# Fitting an antibody to a phosphopantetheine attachment site

A serine stands at the start of a helix, between an aspartate and a phenylalanine. It marks our target, a phosphopantetheine attachment site from an unclassified Clostridium. The binder was an antibody Fv, with heavy and light chains.

Target sequence: MEPLRLLQEILSEYTDAAVTPSASLIEDLGLDSFLIVYFLTQAEERLGFQIDESEFETIVTIGDVLELAEKAKQS

Starting binder: VH: QVQLQQSGPGLVKPSQTLSLTCTVAGGSISEPLYSWSWIRQPAGKGLEWIGRIIVPRIASYNPSLKSRVTISVDTSKNQFSLRLSSVTAEDTAVYYCAREERPTIKSSSGLDVWGKGTTVTVSS VL: AIRMTQSPSSLSASVGDRVTITCQASQDVRGMLNWYQQKPGKAPKLLIYVASNLQTGVPSRFSGSGFGTDFTFTISSLQPEDIATYYCQQDLYFLLTFGQGTKLEIK

Predicted complex (target, then binder):
Amino acid sequence: MEPLRLLQEILSEYTDAAVTPSASLIEDLGLDSFLIVYFLTQAEERLGFQIDESEFETIVTIGDVLELAEKAKQS
Amino acid sequence: QVQLQQSGPGLVKPSQTLSLTCTVAGGSISEPLYSWSWIRQPAGKGLEWIGRIIVPRIASYNPSLKSRVTISVDTSKNQFSLRLSSVTAEDTAVYYCAREERPTIKSSSGLDVWGKGTTVTVSS
Amino acid sequence: AIRMTQSPSSLSASVGDRVTITCQASQDVRGMLNWYQQKPGKAPKLLIYVASNLQTGVPSRFSGSGFGTDFTFTISSLQPEDIATYYCQQDLYFLLTFGQGTKLEIK
Repeated sequence: MEPLRLLQEILSEYTDAAVTPSASLIEDLGLDSFLIVYFLTQAEERLGFQIDESEFETIVTIGDVLELAEKAKQS
Repeated sequence: QVQLQQSGPGLVKPSQTLSLTCTVAGGSISEPLYSWSWIRQPAGKGLEWIGRIIVPRIASYNPSLKSRVTISVDTSKNQFSLRLSSVTAEDTAVYYCAREERPTIKSSSGLDVWGKGTTVTVSS
Repeated sequence: AIRMTQSPSSLSASVGDRVTITCQASQDVRGMLNWYQQKPGKAPKLLIYVASNLQTGVPSRFSGSGFGTDFTFTISSLQPEDIATYYCQQDLYFLLTFGQGTKLEIK
């Protein structure tokens, strides 16, 4: 299954904005800090990867999440 | 009905590590719609957020403290803990633990439950 | 990090007065702004969440409003038990920040 499509499914009820790799979680998608953590927790579960503390702070856009998921997949 | 019970030493020597624990009573620390924060307040001063953990593995920290702070969870004891290393007199404060609830995905309740505070003095 | 600036830093008012405290965020926090009351020697208590919602058990004389960067907290008729320090706090971003506090005293 395509990772971006999974993220779009998770976010479908929180935002009317386009969920694209360039979209920022706060400024473009309108998420708040708690929704971002909820979203990232669901992304970890659905995509089967784990975000550590140092990676957490680098996340600004959907593309950042996709990059972390791809990196974990490639061990 | 949820209560936060704080424990840890009230006196710590400079350069040592401050360790505090907050036990969740009347609820589960593993609930996915909560965050668990540490906040401190020097005498006569305002509130300073130290950091929080949301879901057992995602933590965020105040940048001014990040190099010295760790927040961790022990689900078997229903506890979360603060470790602050290399303390100085500037770390003397009352330390609070607190919970934030989001009852639904679209709503938030702020820091709705607080521990009673632990007075920590950093002194020789 | 987002700075939260409260005004005034302190004030004195008489019982029955209308009291207004403002909070300004250094950038847009939408409606994600909470208000806390802290009485001397006690932990803070949540009064208002998401700008305008009263927490359960909080008297109706307390209210809040605002969106974006400018927020207002009001006590419609000050009571003696309202002596406290009041804090605003944003929760839009991962790094939570509190205002510096407003100390309220009764004349």

Every structure here was predicted, and every verdict on binding was computed from those structures, not measured. Each mutant was made from and compared with the template, meaning the best design so far. Numbering runs sequentially along each chain rather than following an antibody scheme.

## 1. Heavy Val55

The first mutant had leucine in place of heavy Val55, a CDR-H2 residue that rested against target Val37. Think of this change as a predicted upgrade to binding, and the mutant became the template. Leucine kept target Val37 and also reached Phe34 and Tyr38. Its extra length probably let it cover more of this greasy helix face.

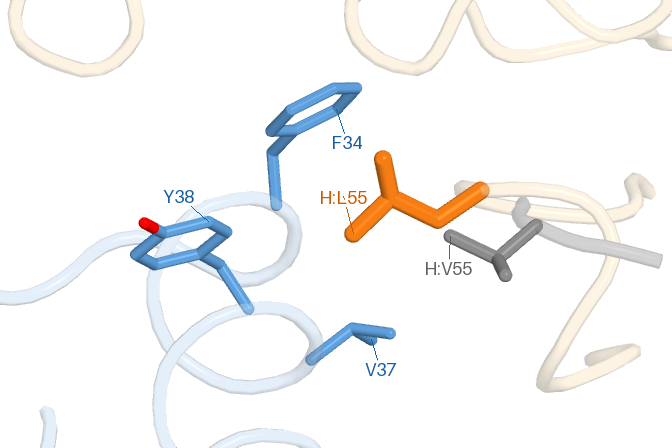
Leucine in place of heavy Val55 near target Phe34, Val37 and Tyr38, with the old binder laid onto the new pose (old side chain gray, new orange, target blue). Each close-up shows one of several predicted models, with close polar atoms joined by dashes; the text follows the consensus of the predictions, so the two can differ.

## 2. Heavy Ser108

Next came phenylalanine in place of heavy Ser108, in CDR-H3, which had no lasting contact with the target. For this binder, the change hindered predicted binding, and the template stayed. The ring only grazed target Asp32 and Phe34, while heavy Ile105 lost target Phe34. The added bulk may have disturbed the loop for little return.

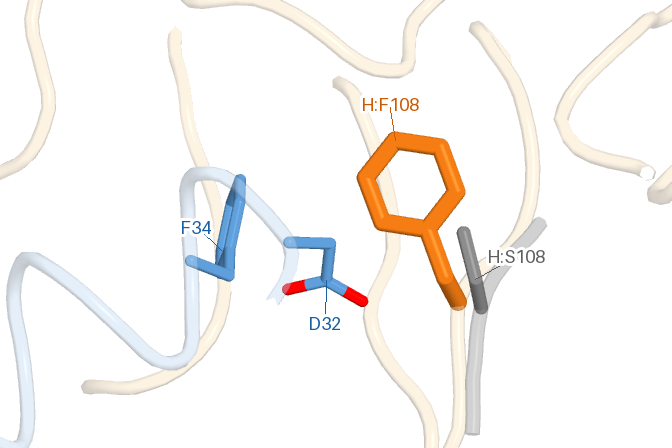
Phenylalanine in place of heavy Ser108, with target Asp32 and Phe34.

## 3. Heavy Ile105

This mutant had lysine in place of heavy Ile105, which lay against target Tyr14, Phe34, Leu35 and Tyr38. It was expected to bind less tightly than the template and was dropped. Lysine touched only target Glu13 and Tyr14, and heavy Lys106 lost its hold on both. A charged tip probably suited the hydrophobic patch poorly.

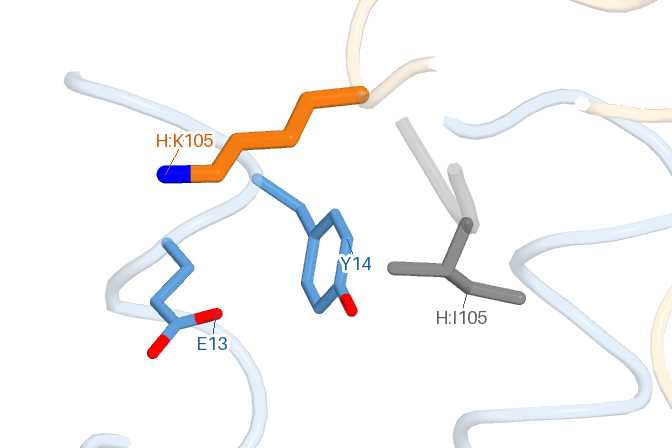
Lysine in place of heavy Ile105 near target Glu13 and Tyr14, with the old binder laid onto the new pose.

## 4. Heavy Ile105 again

Threonine in place of heavy Ile105 tested the same patch of target Tyr14, Phe34, Leu35 and Tyr38. Introducing it decreased predicted affinity, so isoleucine stayed. Threonine retained only target Tyr14, and heavy Lys106 again lost its contacts. Threonine branches like isoleucine, which suggests that polarity or lost nonpolar surface was the problem.

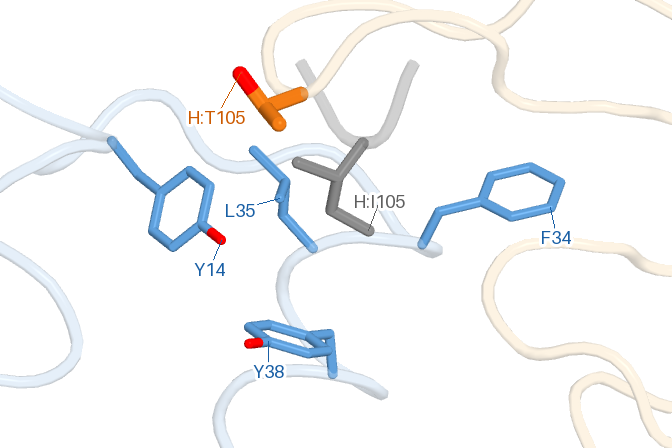
Threonine in place of heavy Ile105, with target Tyr14, Phe34, Leu35 and Tyr38.

## 5. Heavy Ser35, heavy Leu55 and light Phe94

Here the changes were aspartate in place of heavy Ser35, glycine in place of heavy Leu55 and proline in place of light Phe94. The serine had brushed target Phe34, and the leucine had covered Phe34, Val37 and Tyr38. The phenylalanine, in CDR-L3, had met target Ser33, Ile36, Val37 and Phe56.

Predicted engagement faded sharply, and the mutant was discarded. No reliable pose emerged. Removing two large hydrophobic side chains was a plausible cause, though no change was isolated.

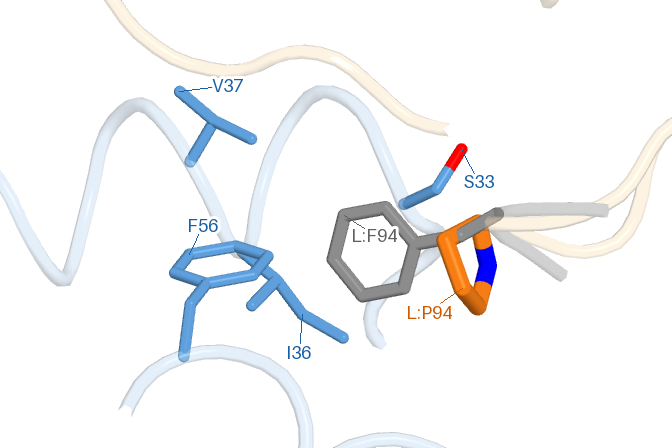
Proline in place of light Phe94, laid onto the earlier design's pose, with target Ser33, Ile36, Val37 and Phe56.

## 6. Heavy Ile58 and light Leu95

This mutant paired phenylalanine in place of heavy Ile58 with histidine in place of light Leu95. The isoleucine had touched target Val37 and Phe56, while the leucine had no consistent partner.

The pair counted as an upgrade to modelled binding and entered the template. Phenylalanine kept both contacts and added target Glu57, which also formed hydrogen bonds with the histidine and heavy Ser60. Broader packing and polar partners for the carboxylate could both have helped.

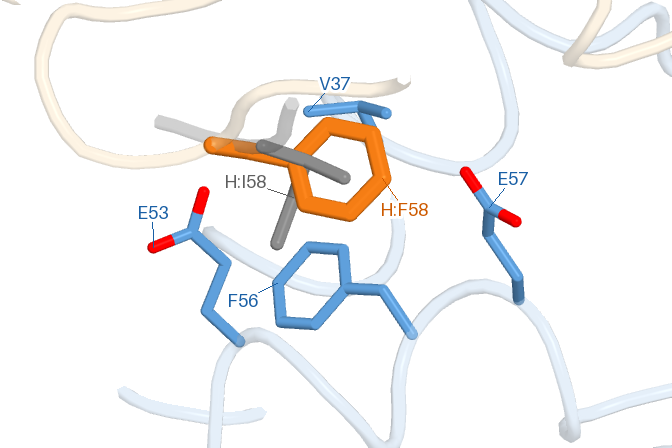
Phenylalanine in place of heavy Ile58, with target Val37, Glu53, Phe56 and Glu57.

## 7. Heavy Ile54 and light Phe94

Threonine in place of heavy Ile54 came with glycine in place of light Phe94. The isoleucine had leaned on target Phe34 and Val37, and the phenylalanine on target Ser33, Ile36 and Glu57.

Together they badly hindered predicted binding, and neither was kept. The complex could not be placed with confidence. Both changes stripped nonpolar surface from the central helix contact, so either or both could have been responsible.

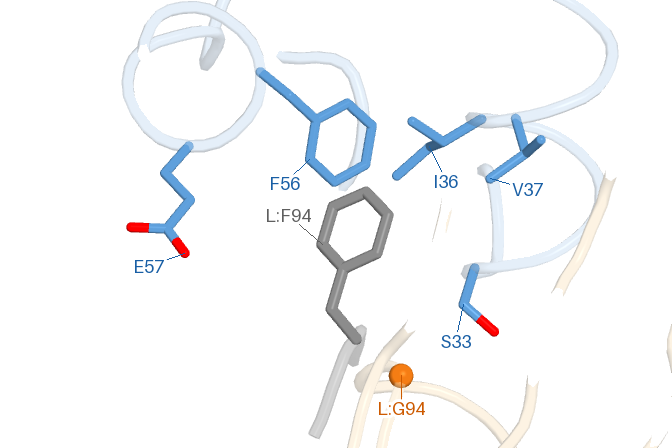
Glycine in place of light Phe94, with target Ser33, Ile36, Val37, Phe56 and Glu57.

## 8. Light Met32

In CDR-L1, tyrosine went in place of light Met32, which had sat against target Asp32. This mutant was predicted to bind more tightly than the template and replaced it. Tyrosine kept the packing and added a hydrogen bond to the aspartate, probably a better match for an acid than methionine offered. Light Tyr93 also gained a hydrogen bond to target Glu27.

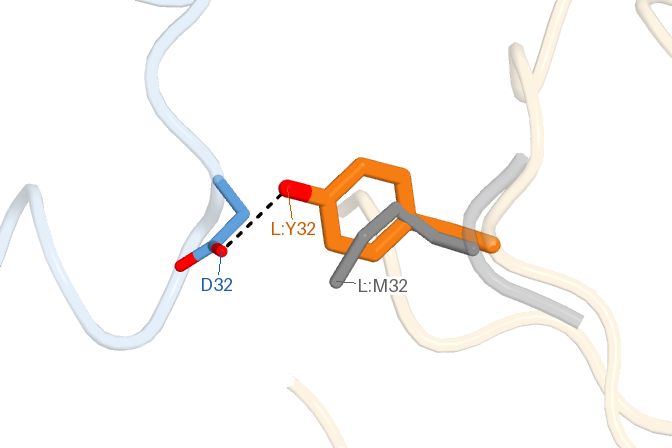
Tyrosine in place of light Met32, with target Asp32.

## 9. Heavy Arg57

Glutamine was tried in place of heavy Arg57, which made a salt bridge with target Glu44 and a hydrogen bond to the backbone of target Ile51. Introducing it greatly decreased computed affinity, so arginine stayed. Glutamine made neither bond and merely skimmed target Glu53. Shorter and uncharged, it apparently could not link the two sites.

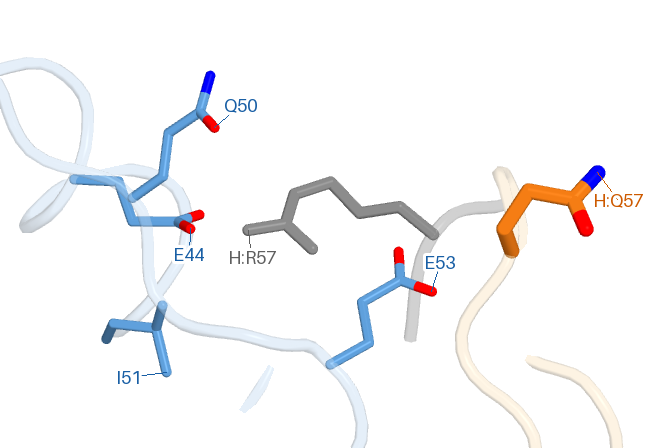
Glutamine in place of heavy Arg57, with target Glu44, Gln50, Ile51 and Glu53.

## 10. Heavy Leu55 and light Phe94

This mutant combined isoleucine in place of heavy Leu55 with leucine in place of light Phe94. In the template, the former position touched target Val37, and the latter target Ser33, Ile36, Val37 and Phe56.

Modelled engagement fell steeply, and the template stood. Isoleucine still met target Val37, but the new leucine lost Ile36 and Val37. Both replacements were hydrophobic, so shape probably mattered, although the blame could not be divided.

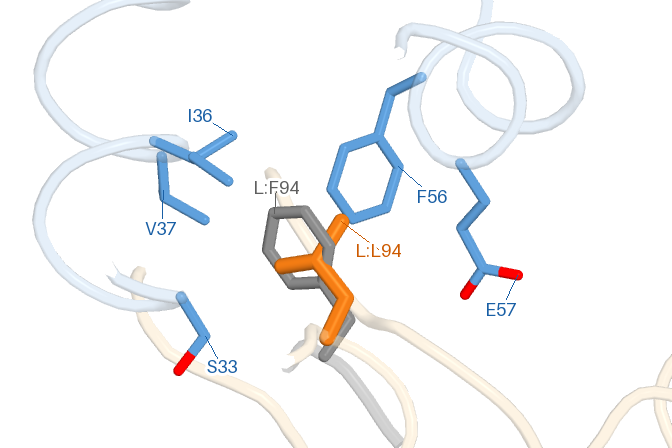
Leucine in place of light Phe94, with target Ser33, Ile36, Val37, Phe56 and Glu57.

## 11. Heavy Arg57 and Phe58

Histidine in place of heavy Arg57 accompanied serine in place of heavy Phe58. The arginine had bonded to target Glu44 and Ile51, and the ring had rested on target Val37 and Phe56.

This was a major downgrade to predicted binding and was set aside. Serine still touched both of the ring's partners, but histidine made only glancing contacts. The missing arginine bonds echoed mutant 9, though the lost ring may also have cost something.

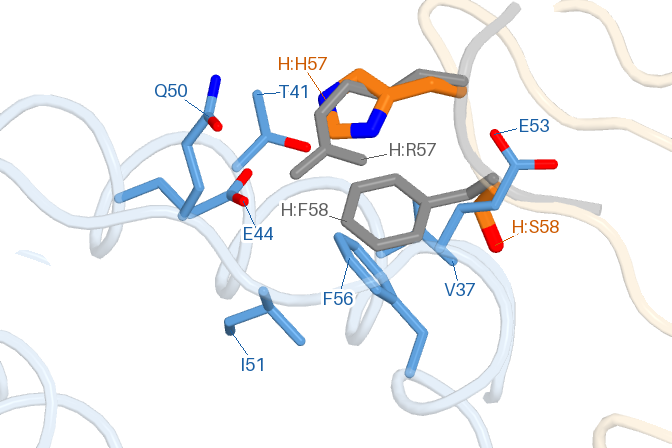
Histidine in place of heavy Arg57 and serine in place of heavy Phe58, with target Val37, Glu44, Ile51 and Phe56 among the residues drawn.

## 12. Light Phe94

Tyrosine in place of light Phe94 added a hydroxyl to the ring that met target Ser33, Ile36, Val37 and Phe56. For this binder, the change was about neutral in the predictions, and phenylalanine stayed. Tyrosine lay against target Ser33 and Glu57. An aromatic ring may have been enough, though the shorter contact list did not explain the tie.

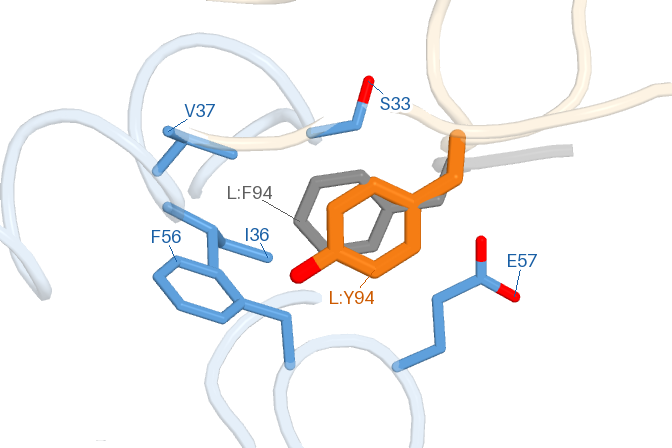
Tyrosine in place of light Phe94, with target Ser33, Ile36, Val37, Phe56 and Glu57.

## 13. Heavy Lys106

Alanine went in place of heavy Lys106, which had touched target Tyr14 and hydrogen-bonded to the backbone of target Glu13. The mutant was expected to bind about as well as the template and was not adopted. Alanine kept target Tyr14 without the hydrogen bond, suggesting that this peripheral bond added little.

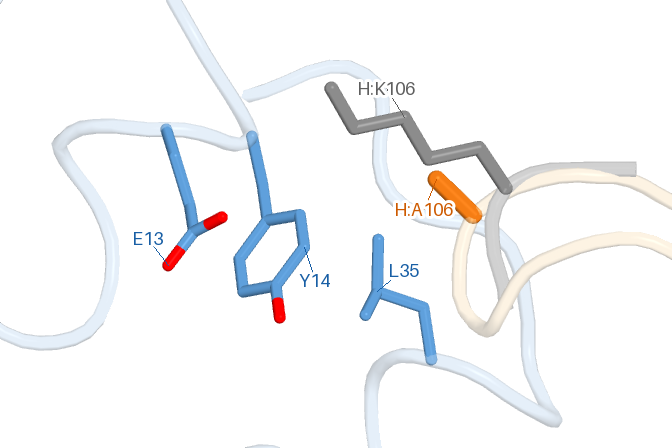
Alanine in place of heavy Lys106, with target Glu13, Tyr14 and Leu35.

## 14. Heavy Tyr34

Leucine was put in place of heavy Tyr34, a CDR-H1 residue in faint contact with target Phe34. Introducing it left predicted affinity essentially unchanged, and the template remained. Leucine's contact was equally faint, so the ring had probably contributed little.

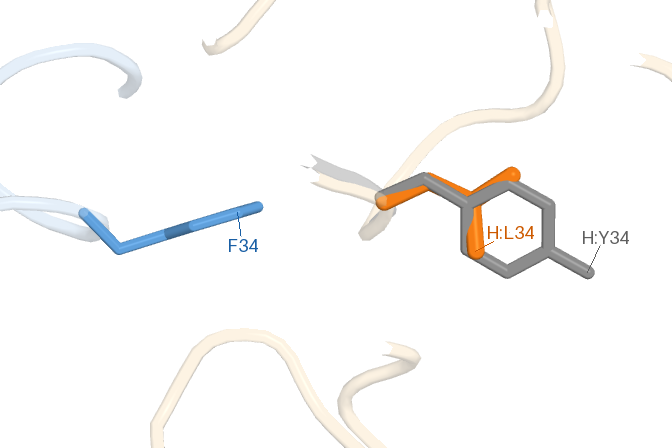
Leucine in place of heavy Tyr34, with target Phe34.

## 15. Heavy Tyr34, Ile105 and Ser108

This mutant had alanine in place of heavy Tyr34, and prolines in place of heavy Ile105 and Ser108. The tyrosine had grazed target Phe34, the isoleucine had covered target Phe34, Leu35 and Tyr38, and the serine had no regular contact.

Predicted engagement intensified, and all three changes joined the template. Heavy Pro105 settled against target Tyr14 and Tyr38, while heavy Ala34 and Pro108 hardly touched the target. Heavy Leu33 gained target Phe34 and Tyr38, and heavy Arg57 gained target Thr41. The prolines may have stiffened CDR-H3 while keeping position 105 nonpolar, but no single change could claim the gain.

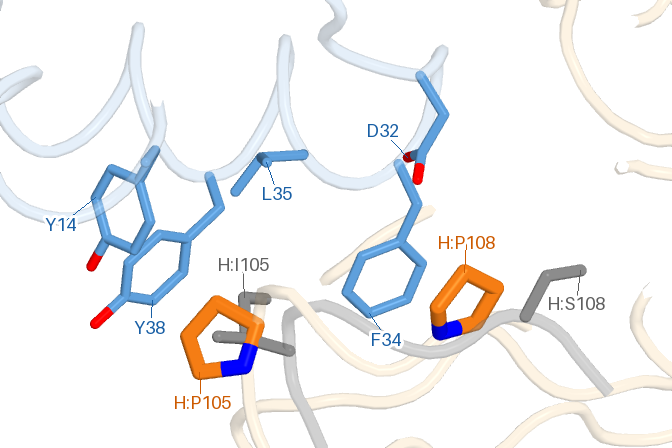
Prolines in place of heavy Ile105 and Ser108, with target Tyr14, Asp32, Phe34, Leu35 and Tyr38.

## 16. Heavy Ser35, heavy Ser107 and light Tyr93

The changes were aspartate in place of heavy Ser35, glutamate in place of heavy Ser107 and phenylalanine in place of light Tyr93. Heavy Ser35 had touched target Phe34, and heavy Ser107 had no stable partner. The tyrosine had met target Ile26 and bonded through its backbone to target Ser33.

The set was roughly neutral for computed binding and was not carried forward. Those contacts all survived, and glutamate found no partner. The tyrosine hydroxyl seemed dispensable, and the aspartate now looked an unlikely sole culprit in mutant 5.

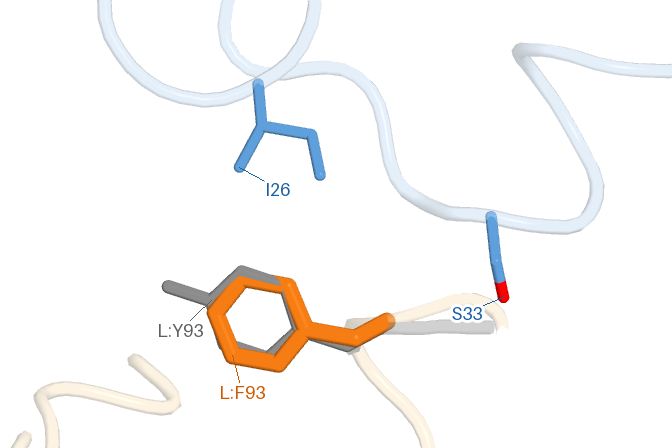
Phenylalanine in place of light Tyr93, with target Ile26 and Ser33.

## 17. Heavy Ser35, light Leu92 and light Phe94

This mutant had leucine in place of heavy Ser35, asparagine in place of light Leu92 and arginine in place of light Phe94. The serine had touched target Phe34. Light Leu92 had met target Ile26 and Asp32, with backbone hydrogen bonds to Ser33, and light Phe94 had met target Ser33, Ile36, Val37 and Glu57.

The changes severely hindered predicted binding and were rejected. Heavy Leu35 kept target Phe34, but asparagine lost the backbone bonds. Arginine left the central helix, bonding instead to the backbone of target Phe56 and Ile59. Two polar replacements may have unseated CDR-L3, though neither was tested alone.

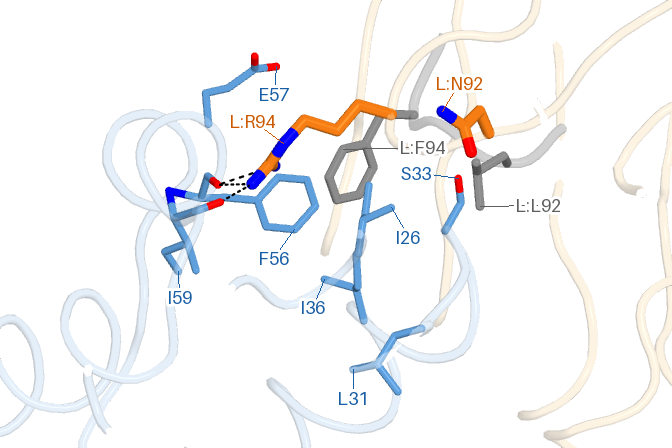
Asparagine in place of light Leu92 and arginine in place of light Phe94, with target Ile26, Ser33, Ile36, Phe56 and Ile59 among the residues drawn.

## What this target wants

Mutant 15 was the best design overall, with a confidently modelled interface and far better predicted binding than the start. It carried heavy Ala34, Leu55, Phe58, Pro105 and Pro108, plus light Tyr32 and His95.

Final binder: VH: QVQLQQSGPGLVKPSQTLSLTCTVAGGSISEPLASWSWIRQPAGKGLEWIGRIILPRFASYNPSLKSRVTISVDTSKNQFSLRLSSVTAEDTAVYYCAREERPTPKSPSGLDVWGKGTTVTVSS VL: AIRMTQSPSSLSASVGDRVTITCQASQDVRGYLNWYQQKPGKAPKLLIYVASNLQTGVPSRFSGSGFGTDFTFTISSLQPEDIATYYCQQDLYFHLTFGQGTKLEIK

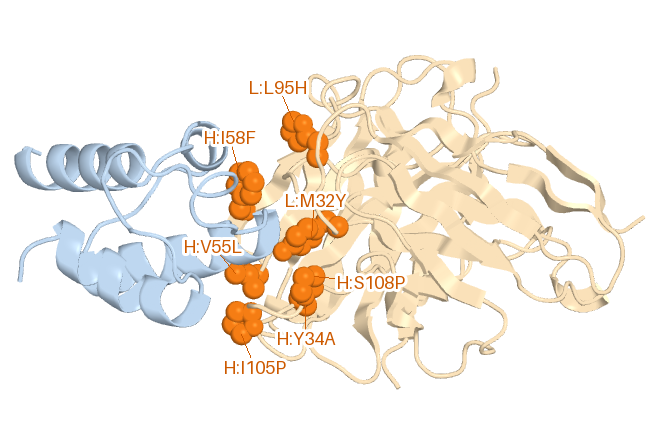
The final complex, with the target pale blue, the binder pale orange and side chains that differ from the start as orange spheres.

The predictions favored hydrophobic cover over target Phe34, Val37 and Tyr38, supplied by heavy Leu33, Ile54, Leu55 and Phe58. They also favored a nonpolar residue at heavy 105 beside target Tyr14, and an aromatic ring at light 94 near target Ser33.

Around that core, the preferred designs gave the target's acids specific partners: heavy Arg57 for Glu44, light Tyr32 and heavy Arg102 for Asp32, and light His95 and heavy Ser60 for Glu57. Target Ser33 was held by heavy Arg52 and the CDR-L3 backbone.

The predictions argued against replacing heavy Arg57 with shorter polar residues, putting polar side chains at heavy 105 or adding a bulky ring at heavy 108. Every mutant lacking an aromatic ring at light 94 also fared far worse, although each carried other changes too.